Mutating a nanobody against a Micromonospora sigma factor

The target is an RNA polymerase sigma factor (Sigma-70 family) from Micromonospora, possibly just one domain of it.

Target sequence: MIRNSSAVARAATHSPEPTPAELEATFAAFCDENFLRVERHLRARCADRNLVDEAVQETFITARAKWAQIRGFDQPLAWVLKTARYKLQGQQSRRNRTNTTMTDLDTVPPEFITQPTDPREADELLVAWLQQLPPRQAEVFVLFLDGWRDLDIAKMLGLAHTTVRAYKQQARQHLQRLAEQAGFNKPTTGRSS

Starting nanobody, numbered sequentially rather than by an antibody scheme: EVQLVESGGGLVQPGGSLRLSCAASGRTSSFLGMGWYRQAPGKGRELVAGIFRYSDDSGYADSVKGRFTISRDNAKNTLYLQMNSLRPEDTAVYYCAFSVLLLLDGWVPGYQYWGQGTLVTVSS

Backbone model:
């Protein structure tokens, strides 16, 4: 999407079309609001941080190039999330799939035994636990955490509305069991107050 | 560097109502869970109510269900607790907390920021 470099006086006479400055500002705001949501969505599906980082980068490069079109969609983030899943699948197809999938999600490194000491470590632990859920449940739950309604989640993932509700409940119960097994119920009283 | 400031506590008669507020400032974008906790004299801190940041799904301790309502205003970075039909056993210092995730039954898989607390006293 490259035609913005020469948007001159003609754009001023057609007020409805966005200027290059407006496109840049609205894209920057979109990224500021949604980068972490897209990243978390992919990380919940894939433990290989390099593949995720590449897919996220490719996704936002593509979104920037097509932003004039995408910003007019009913739900631009839905398009971006679909594109991100597609880019990640492409990255995984180029890699030896059996080498990266079967063991990484079931063996959390020992450094996650201790309680997190800051929000960044806590986010990494949450992502690690989401990766232990059945993949469809993790996808539903991450979208739920980002504020998507059940009907929208169903449409985005091609699931029945009742399946989305069930997966939300199952994911919540699974995360509760992981927290109980790790003993986190006690740490809520040990933080500084 | 998140700061949380509670307000709205005070002395109230049994059966009365109070509305607590928690104003958040600083970088809050990473938190997906918010909650109200309370600590009565000589007791530990317990979860009263929790809510997800981007969903209206909420959870309550059994002792307050039907009497308390948690809500939030993300545009103002403010968390609320409406407390109705107050009882003497609700007397406590009430704290708000923001966390990466709060499961609504009180599990917190991660770090929390806390406010300084606001005292609620329910007595005749």
């Amino acid at each position: 999407m490259i035609r913005n470099s020469s948007a001159v006086a003609r754009a001023a006479t057609h007020s409805p079309e966005p200027t290059p400055a407006e496109l840049e500002a609205t894209f920057a705001a979109f990224c500021d609001e949604n980068f972490l949501r897209v990243e978390r969505h992919l990380r919940a599906r894939c433990a290989d941080r390099n593949l995720v980082d590449e897919a996220v980068q490719e996704t936002f490069i593509t979104a920037r190039a097509k932003w004039a079109q995408i910003r007019g969609f009913d739900q631009p983030l839905a398009w971006v999330l679909k594109t991100a899943r597609y880019k990640l699948q492409g990255q995984q197809s180029r890699r030896n799939r059996t080498n990266t999938t079967m063991t990484d999600l079931d063996t959390v490194p020992p450094e996650f035994i201790t309680q997190p000491t800051d929000p960044r470590e806590a986010d990494e632990l949450l992502v690690a636990w989401l990766q232990q859920l059945p993949p469809r449940q993790a996808e539903v739950f991450v979208l739920f955490l980002d504020g998507w309604r059940d009907l929208d989640i169903a449409k985005m993932l091609g699931l029945a509305h009742t399946t989305v509700r069930a997966y939300k409940q199952q994911a919540r119960q699974h995360l509760q069991r992981l927290a109980e097994q790790a003993g986190f119920n006690k740490p809520t009283t040990g933080r500084s107050s | 560097e998140v700061q949380l400031v509670e307000s709205g506590g005070g002395l109230v008669q049994p059966g009365g109502s109070l509305r607590l507020s928690c104003a958040a400032s600083g970088r809050t974008s990473s938190f997906l869970g918010m909650g109200w906790y309370r600590q009565a004299p000589g007791k530990g801190r317990e979860l009263v109510a929790g809510i997800f940041r981007y969903s209206d799904d909420s959870g309550y301790a059994d002792s307050v269900k039907g009497r308390f309502t948690i809500s939030r205003d993300n545009a103002k970075n403010t968390l609320y607790l409406q407390m109705n039909s107050l009882r003497p056993e609700d007397t406590a210092v009430y704290y708000c907390a923001f966390s990466v995730l709060l499961l609504l039954d009180g599990w917190v898989p991660g770090y929390q920021y806390w406010g300084q607390g606001t005292l609620v006293t329910v007595s005749s």

All structures and effects on binding here are computed, not measured, and reflect how a structure prediction model judges the interface.

Round 1. V100Y and D105Y put tyrosines into the binder's CDR3. Val100 sits against the target's Pro119, Ala122 and Asp123, and Asp105 hydrogen-bonds to target Gln176. The pair ranks far lower than the starting design, which remains the current lead. No reliable binding mode emerges. A ring may be too large for the valine's place, though losing the hydrogen bond could also matter.

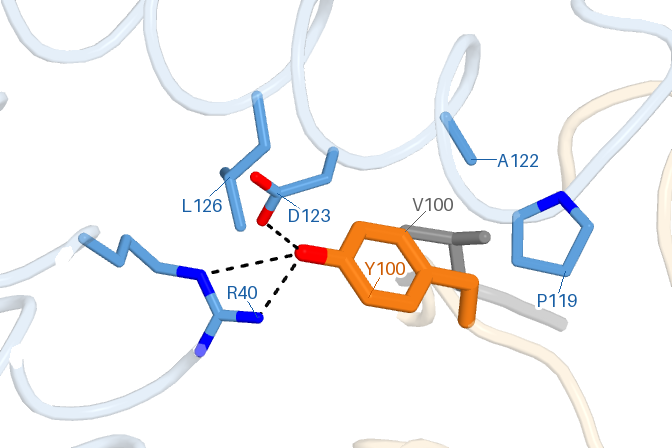
V100Y near target Pro119, Ala122 and Asp123, with the old side chain gray, the new one orange and target residues blue. Throughout, dashed lines are the polar contacts of just the one model drawn; the description keeps to bonds found in a majority of the models.

Round 2. V100I, L102P and W107I also lie in CDR3. Val100 meets the target's Pro119 patch, Leu102 has no consistent partner, and Trp107 covers target Ala179, Phe184 and Asn185. Predicted affinity falls, and the set is dropped. Ile100 keeps the valine's contacts and Pro102 reaches target Leu126 and Leu145, but Ile107 loses its hold. The binder moves, gaining CDR1 contacts while its Leu103 leaves target Leu175 and Gln176. The lost packing may outweigh the gains.

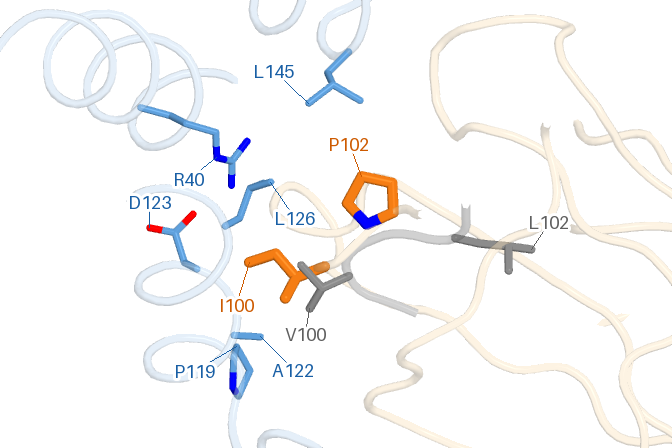
V100I and L102P with target Pro119, Ala122, Asp123, Leu126 and Leu145.

Round 3. F31N, F52V, V100T and Y111H span all three CDRs. Binder Phe31, Val100 and Tyr111 converge on the target's Pro119, while Phe52 lies against its Phe144, Leu145 and Arg172. The combination is predicted to be strongly deleterious and is discarded. The binder cannot be placed with confidence, perhaps because smaller or more polar side chains weaken two hydrophobic patches at once.

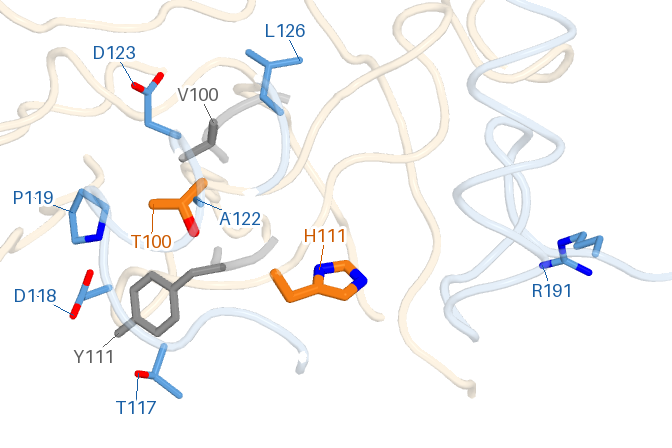
V100T and Y111H beside target Thr117, Asp118, Pro119, Ala122 and Asp123.

Round 4. Y54K in CDR2 accompanies L103I and Y111M in CDR3. On the target, Tyr54 touches Leu145 and Asp146, Leu103 touches Leu175 and Gln176, and Tyr111 runs along Thr117 to Pro119. This variant ranks far below the start, which keeps the lead. Its placement is too uncertain to read contacts from. Lysine near the target's Arg37 could be unfavorable, but any of the mutations may contribute.

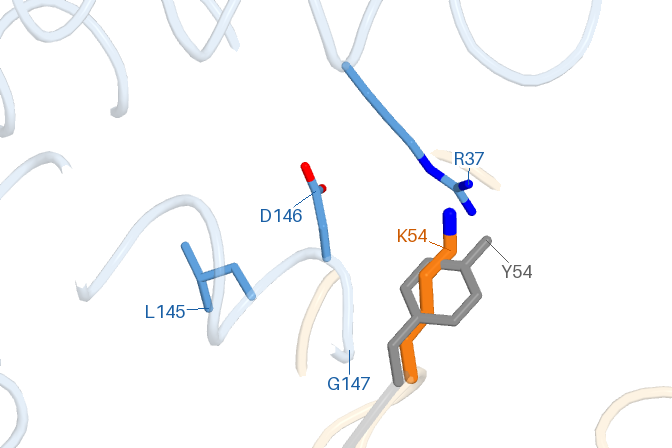
Y54K among target Arg37, Leu145, Asp146 and Gly147.

Round 5. The mutations are Y54H, G106A, G110P and Y111F. The two tyrosines have the contacts just described, Gly106 has no regular partner, and Gly110 grazes the target's Pro116. Predicted affinity falls sharply, so none is kept. His54 hydrogen-bonds to target Arg37 but gives up Leu145, and Ala106 stays uninvolved. Pro110 meets target Trp129 and Phe184, while Phe111 only brushes Pro116 and Ala122. Replacing two glycines may restrict CDR3 in a way that new contacts cannot repay.

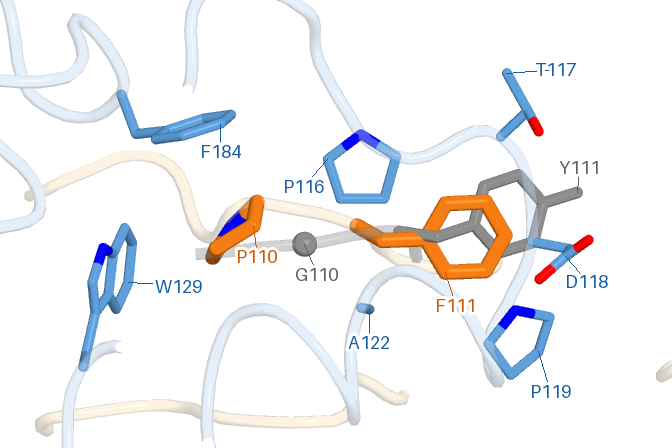
Y111F and G110P with target Pro116 to Pro119, Ala122, Trp129 and Phe184.

Round 6. L101T, L104I, W107T and Y113S all alter CDR3. Leu101 rests on the target's Leu126 and Leu145, Leu104 skims Arg172, Trp107 covers the Ala179 region, and Tyr113 touches Pro119. The design ranks much lower and is set aside. Thr101 retains only Leu126, Thr107 just reaches target Gln176, and Ile104 and Ser113 make no lasting contact. Binder Tyr54 also loses target Leu145. Small hydroxyl-bearing side chains probably leave too much hydrophobic surface uncovered.

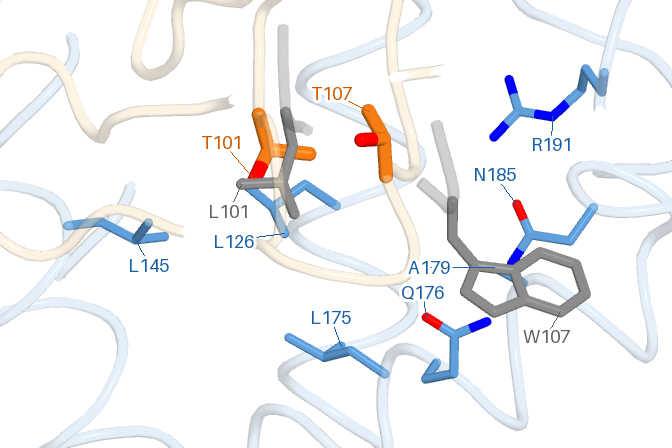
W107T and L101T with target Leu126, Leu145, Gln176, Ala179 and Asn185.

Round 7. S55V in CDR2 comes with P109L and Y111P in CDR3. Ser55 touches the target's Phe144, Pro109 its Trp129, and Tyr111 its Thr117 to Pro119. The set is predicted to be beneficial and becomes the current lead. Val55 spans target Phe144 and Leu145, a natural match for a nonpolar side chain. Leu109 meets target Pro116, Ala122 and Leu125, and Pro111 only grazes Pro116. The binder resettles, with its Gly110 backbone hydrogen-bonding to target Gln115 and its Gln112 to the Pro116 backbone. These bonds and the new packing plausibly make up for the tyrosine.

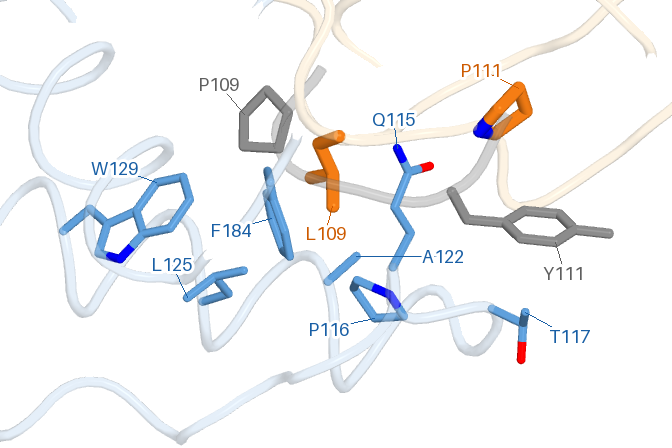
P109L and Y111P near target Gln115, Pro116, Ala122, Leu125 and Trp129.

Round 8. D57E lengthens a CDR2 residue that forms a salt bridge with the target's Arg172, and L102P replaces a CDR3 leucine that still lacks a partner. Predicted affinity rises, and both mutations join the lead. Glu57 preserves the bridge and Pro102 rests on target Leu145, although binder Leu103 and Val108 lose target Gln176 and Ala179, respectively. Proline may steady the loop, or glutamate may reach the arginine more comfortably. L102P also appeared in round 2, so that loss need not have been its doing.

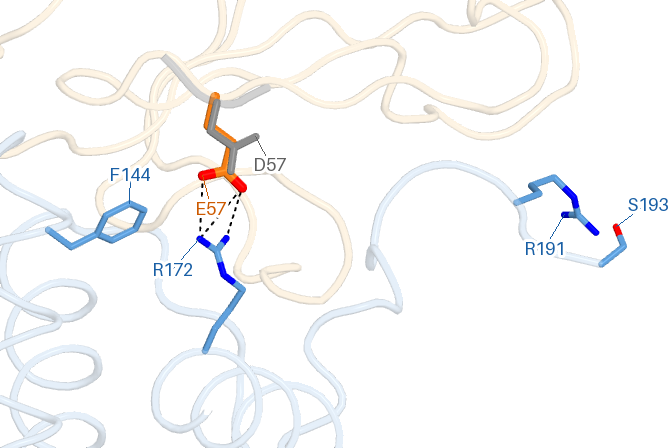
D57E with target Phe144 and Arg172.

Round 9. F31I, F52L, W107I and V108L place aliphatic residues across the CDRs. In the current lead, Phe31 touches the target's Pro119, Phe52 its Phe144 and Leu145, and Trp107 its Phe141 and Leu175, while Val108 skims Gln115 and Phe184. The variant ranks higher and takes over the lead. Leu52 keeps Phe144, Ile107 meets target Lys186, and Ile31 and Leu108 have no stable contacts. The benefit may be indirect, with less bulk letting neighbors settle: binder Leu101 gains target Ala122, Leu104 gains Phe141, and Leu109 gains Ala179.

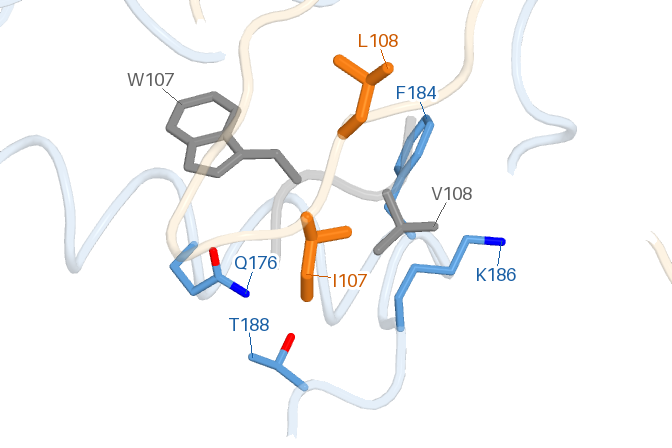
W107I and V108L near target Gln176, Phe184 and Lys186, with the old binder superimposed on the new pose.

Round 10. S29V changes a CDR1 serine lying against the target's Glu33, and L109I changes a leucine now resting on its Trp129, Ala179 and Phe184. The pair is predicted to be neutral, and the lead stands. Val29 lightly touches target Asp32, Glu33 and Leu36, while Ile109 holds Trp129 and Phe184 but not Ala179. Either leucine isomer seems able to cover these aromatics, unless the two mutations offset each other.

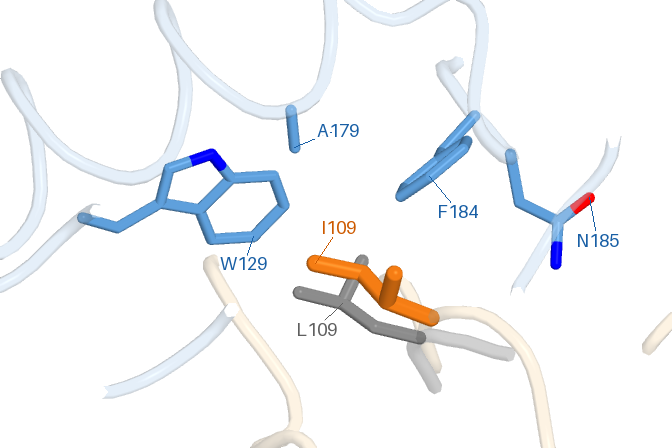
L109I beside target Trp129, Ala179 and Phe184.

Round 11. V55F, V100F and Y113W enlarge three binder side chains. Val55 contacts the target's Phe144 and Leu145, Val100 its Pro119, Ala122 and Asp123, and Tyr113 its Pro119. Predicted affinity falls steeply, leaving the lead unchanged. No dependable complex is modelled. Crowding is a likely cause, and this echoes the aromatic at position 100 in round 1, though neither round isolates it.

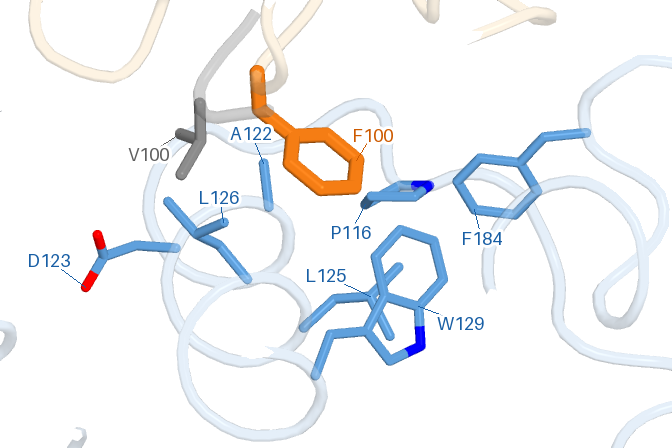
V100F among target Pro116, Ala122, Asp123, Leu125 and Leu126.

Round 12. L32I alters a CDR1 leucine touching the target's Arg40 and Leu145, and D105R reverses the charge of a CDR3 residue now only brushing target Gln176. Together they are predicted to be strongly deleterious and are rejected. The binder shifts, neither new residue engages, and the backbone of binder Ser30 loses its hydrogen bond to Arg40. Branching closer to the backbone may fit poorly at 32, or Arg105 may be repelled by target Arg172.

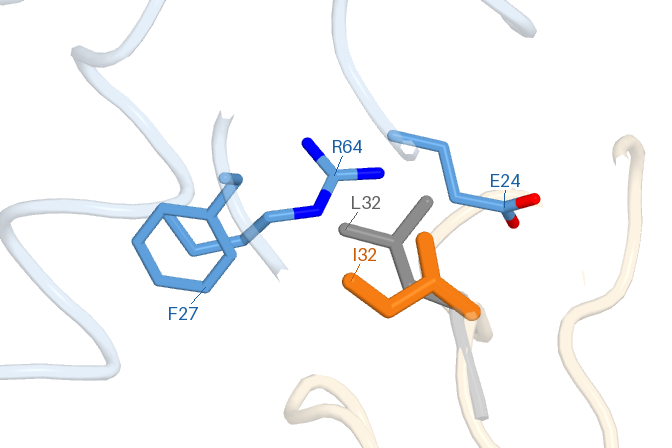
L32I with target Glu24, Phe27 and Arg64, the old binder overlaid on the new pose.

Round 13. L52N, V100S, L109I and Q112G come next. Leu52 touches the target's Phe144, Val100 its Pro119 patch, and Leu109 its Trp129, Ala179 and Phe184. Gln112 hydrogen-bonds to the target's Pro116 backbone and lies along Thr117, Pro119 and Ala122. The result ranks lower, so the lead holds. Asn52 disengages, Ser100 loses Pro119, Ile109 loses Ala179, and Gly112 keeps only a trace of contact with Pro119. Since L109I appeared tolerated in round 10, the other three are likelier causes.

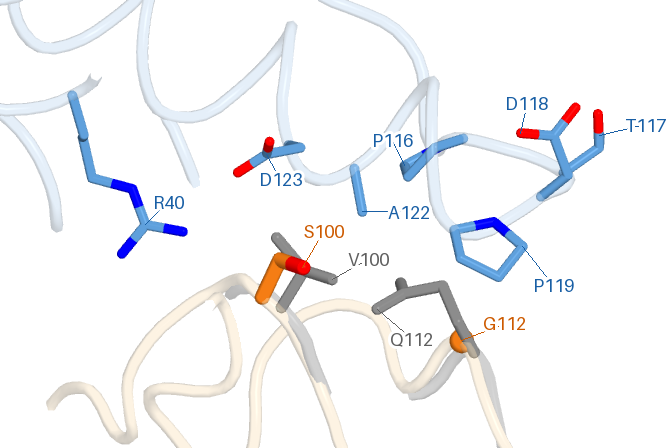
V100S and Q112G with target Pro116 to Pro119, Ala122 and Asp123.

Round 14. This round combines R27K, Y54F, E57D and P102D. Binder Arg27 and Glu57 form salt bridges with target Asp32 and Arg172, respectively. Tyr54 now hydrogen-bonds to target Glu33 while touching Arg37 and Asp146, and Pro102 sits on target Leu126 and Leu145. Predicted affinity falls, and nothing is carried forward. In the altered binding mode Asp57 keeps its bridge, but Lys27 does not. Phe54 retains its packing without the hydrogen bond, and Asp102 makes no contact, probably because a charge suits those leucines poorly.

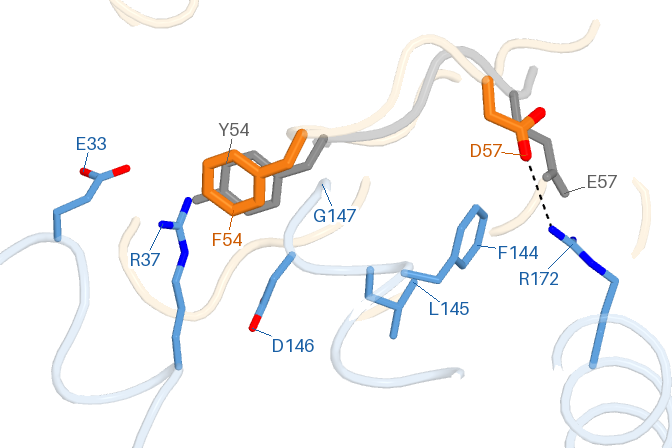
Y54F and E57D with target Glu33, Arg37, Asp146 and Arg172.

Round 15. The mutations are L52Q, P102L, I107R and L109I. On the target, Leu52 meets Phe144, Pro102 meets Leu126 and Leu145, Ile107 meets Lys186, and Leu109 meets Trp129, Ala179 and Phe184. The design ranks far below the current lead and is dropped. The binder repositions: Gln52 only skims Phe144 and Leu145, Leu102 is unengaged, Arg107 touches Asn185, and Ile109 again misses Ala179. Leucine's lack of contact at 102 suggests that proline's backbone shape matters beyond its hydrophobicity.

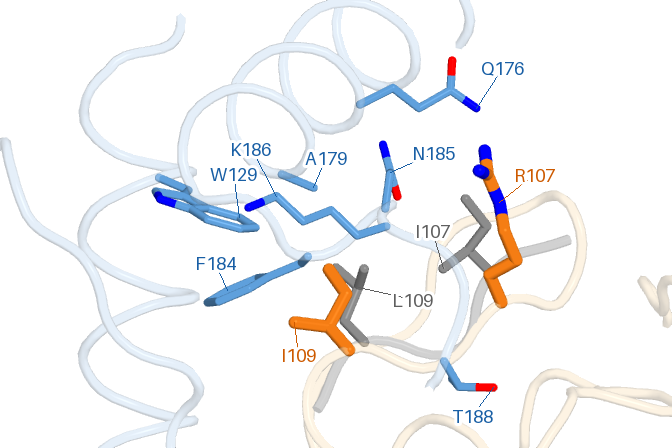
L109I and I107R near target Trp129, Ala179, Phe184, Asn185 and Lys186.

Round 16. S29T, Y54K and V55G change CDR1 and CDR2. Ser29 touches the target's Glu33, Tyr54 engages its Glu33, Arg37 and Asp146, and Val55 covers its Phe144 and Leu145. The set is predicted to be deleterious and is not adopted. Thr29 keeps Glu33, but Lys54, while still touching Asp146, brings a positive charge close to Arg37, and Gly55 hardly reaches its hydrophobic partners. Repulsion and lost packing are both plausible costs.

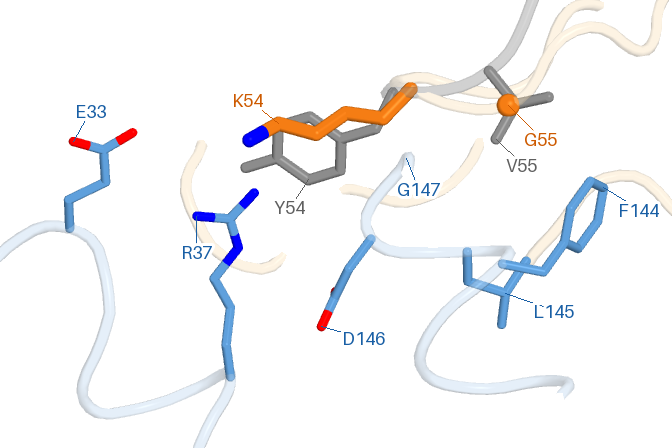
Y54K and V55G with target Glu33, Arg37, Phe144, Leu145 and Asp146.

The best design is the lead from round 9, carrying F31I, F52L, S55V, D57E, L102P, W107I, V108L, P109L and Y111P. It ranks far higher than the start, and its interface is predicted with confidence.

Final sequence: EVQLVESGGGLVQPGGSLRLSCAASGRTSSILGMGWYRQAPGKGRELVAGILRYVDESGYADSVKGRFTISRDNAKNTLYLQMNSLRPEDTAVYYCAFSVLPLLDGILLGPQYWGQGTLVTVSS

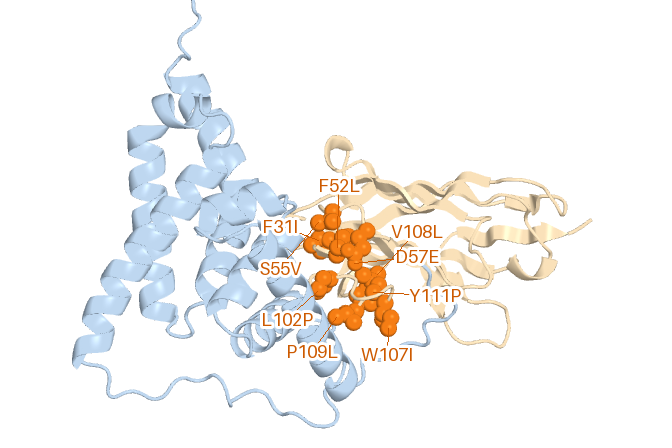
The whole final complex, with the target pale blue, the binder pale orange and side chains that differ from the start as orange spheres.

Because mutations always came in groups, preferences at single positions are inferences. The predictions favor compact nonpolar side chains over the target's hydrophobic helix surfaces. Binder Leu32, Leu52, Val55 and Pro102 cover the target's Phe144 and Leu145 patch. In CDR3, Val100 fits against target Pro119, Ala122 and Asp123, Leu101 against Ala122, Leu126 and Phe184, and Leu104 against Phe141 and Leu175. Leucine, or apparently isoleucine, suits position 109 beside target Trp129 and Phe184.

Around this core, the predictions favor matched polar partners: binder Arg27 for target Asp32, Tyr54 for Glu33, an acidic residue at 57 for Arg172, and Gln112 for the Pro116 backbone. They disfavor sets that put aromatic bulk at binder position 55 or 100, polar residues at 52 or 100 to 102, or a positive charge at 54 near target Arg37. Every design that replaces Val100 or Tyr54 ranks lower, so both are best left in place.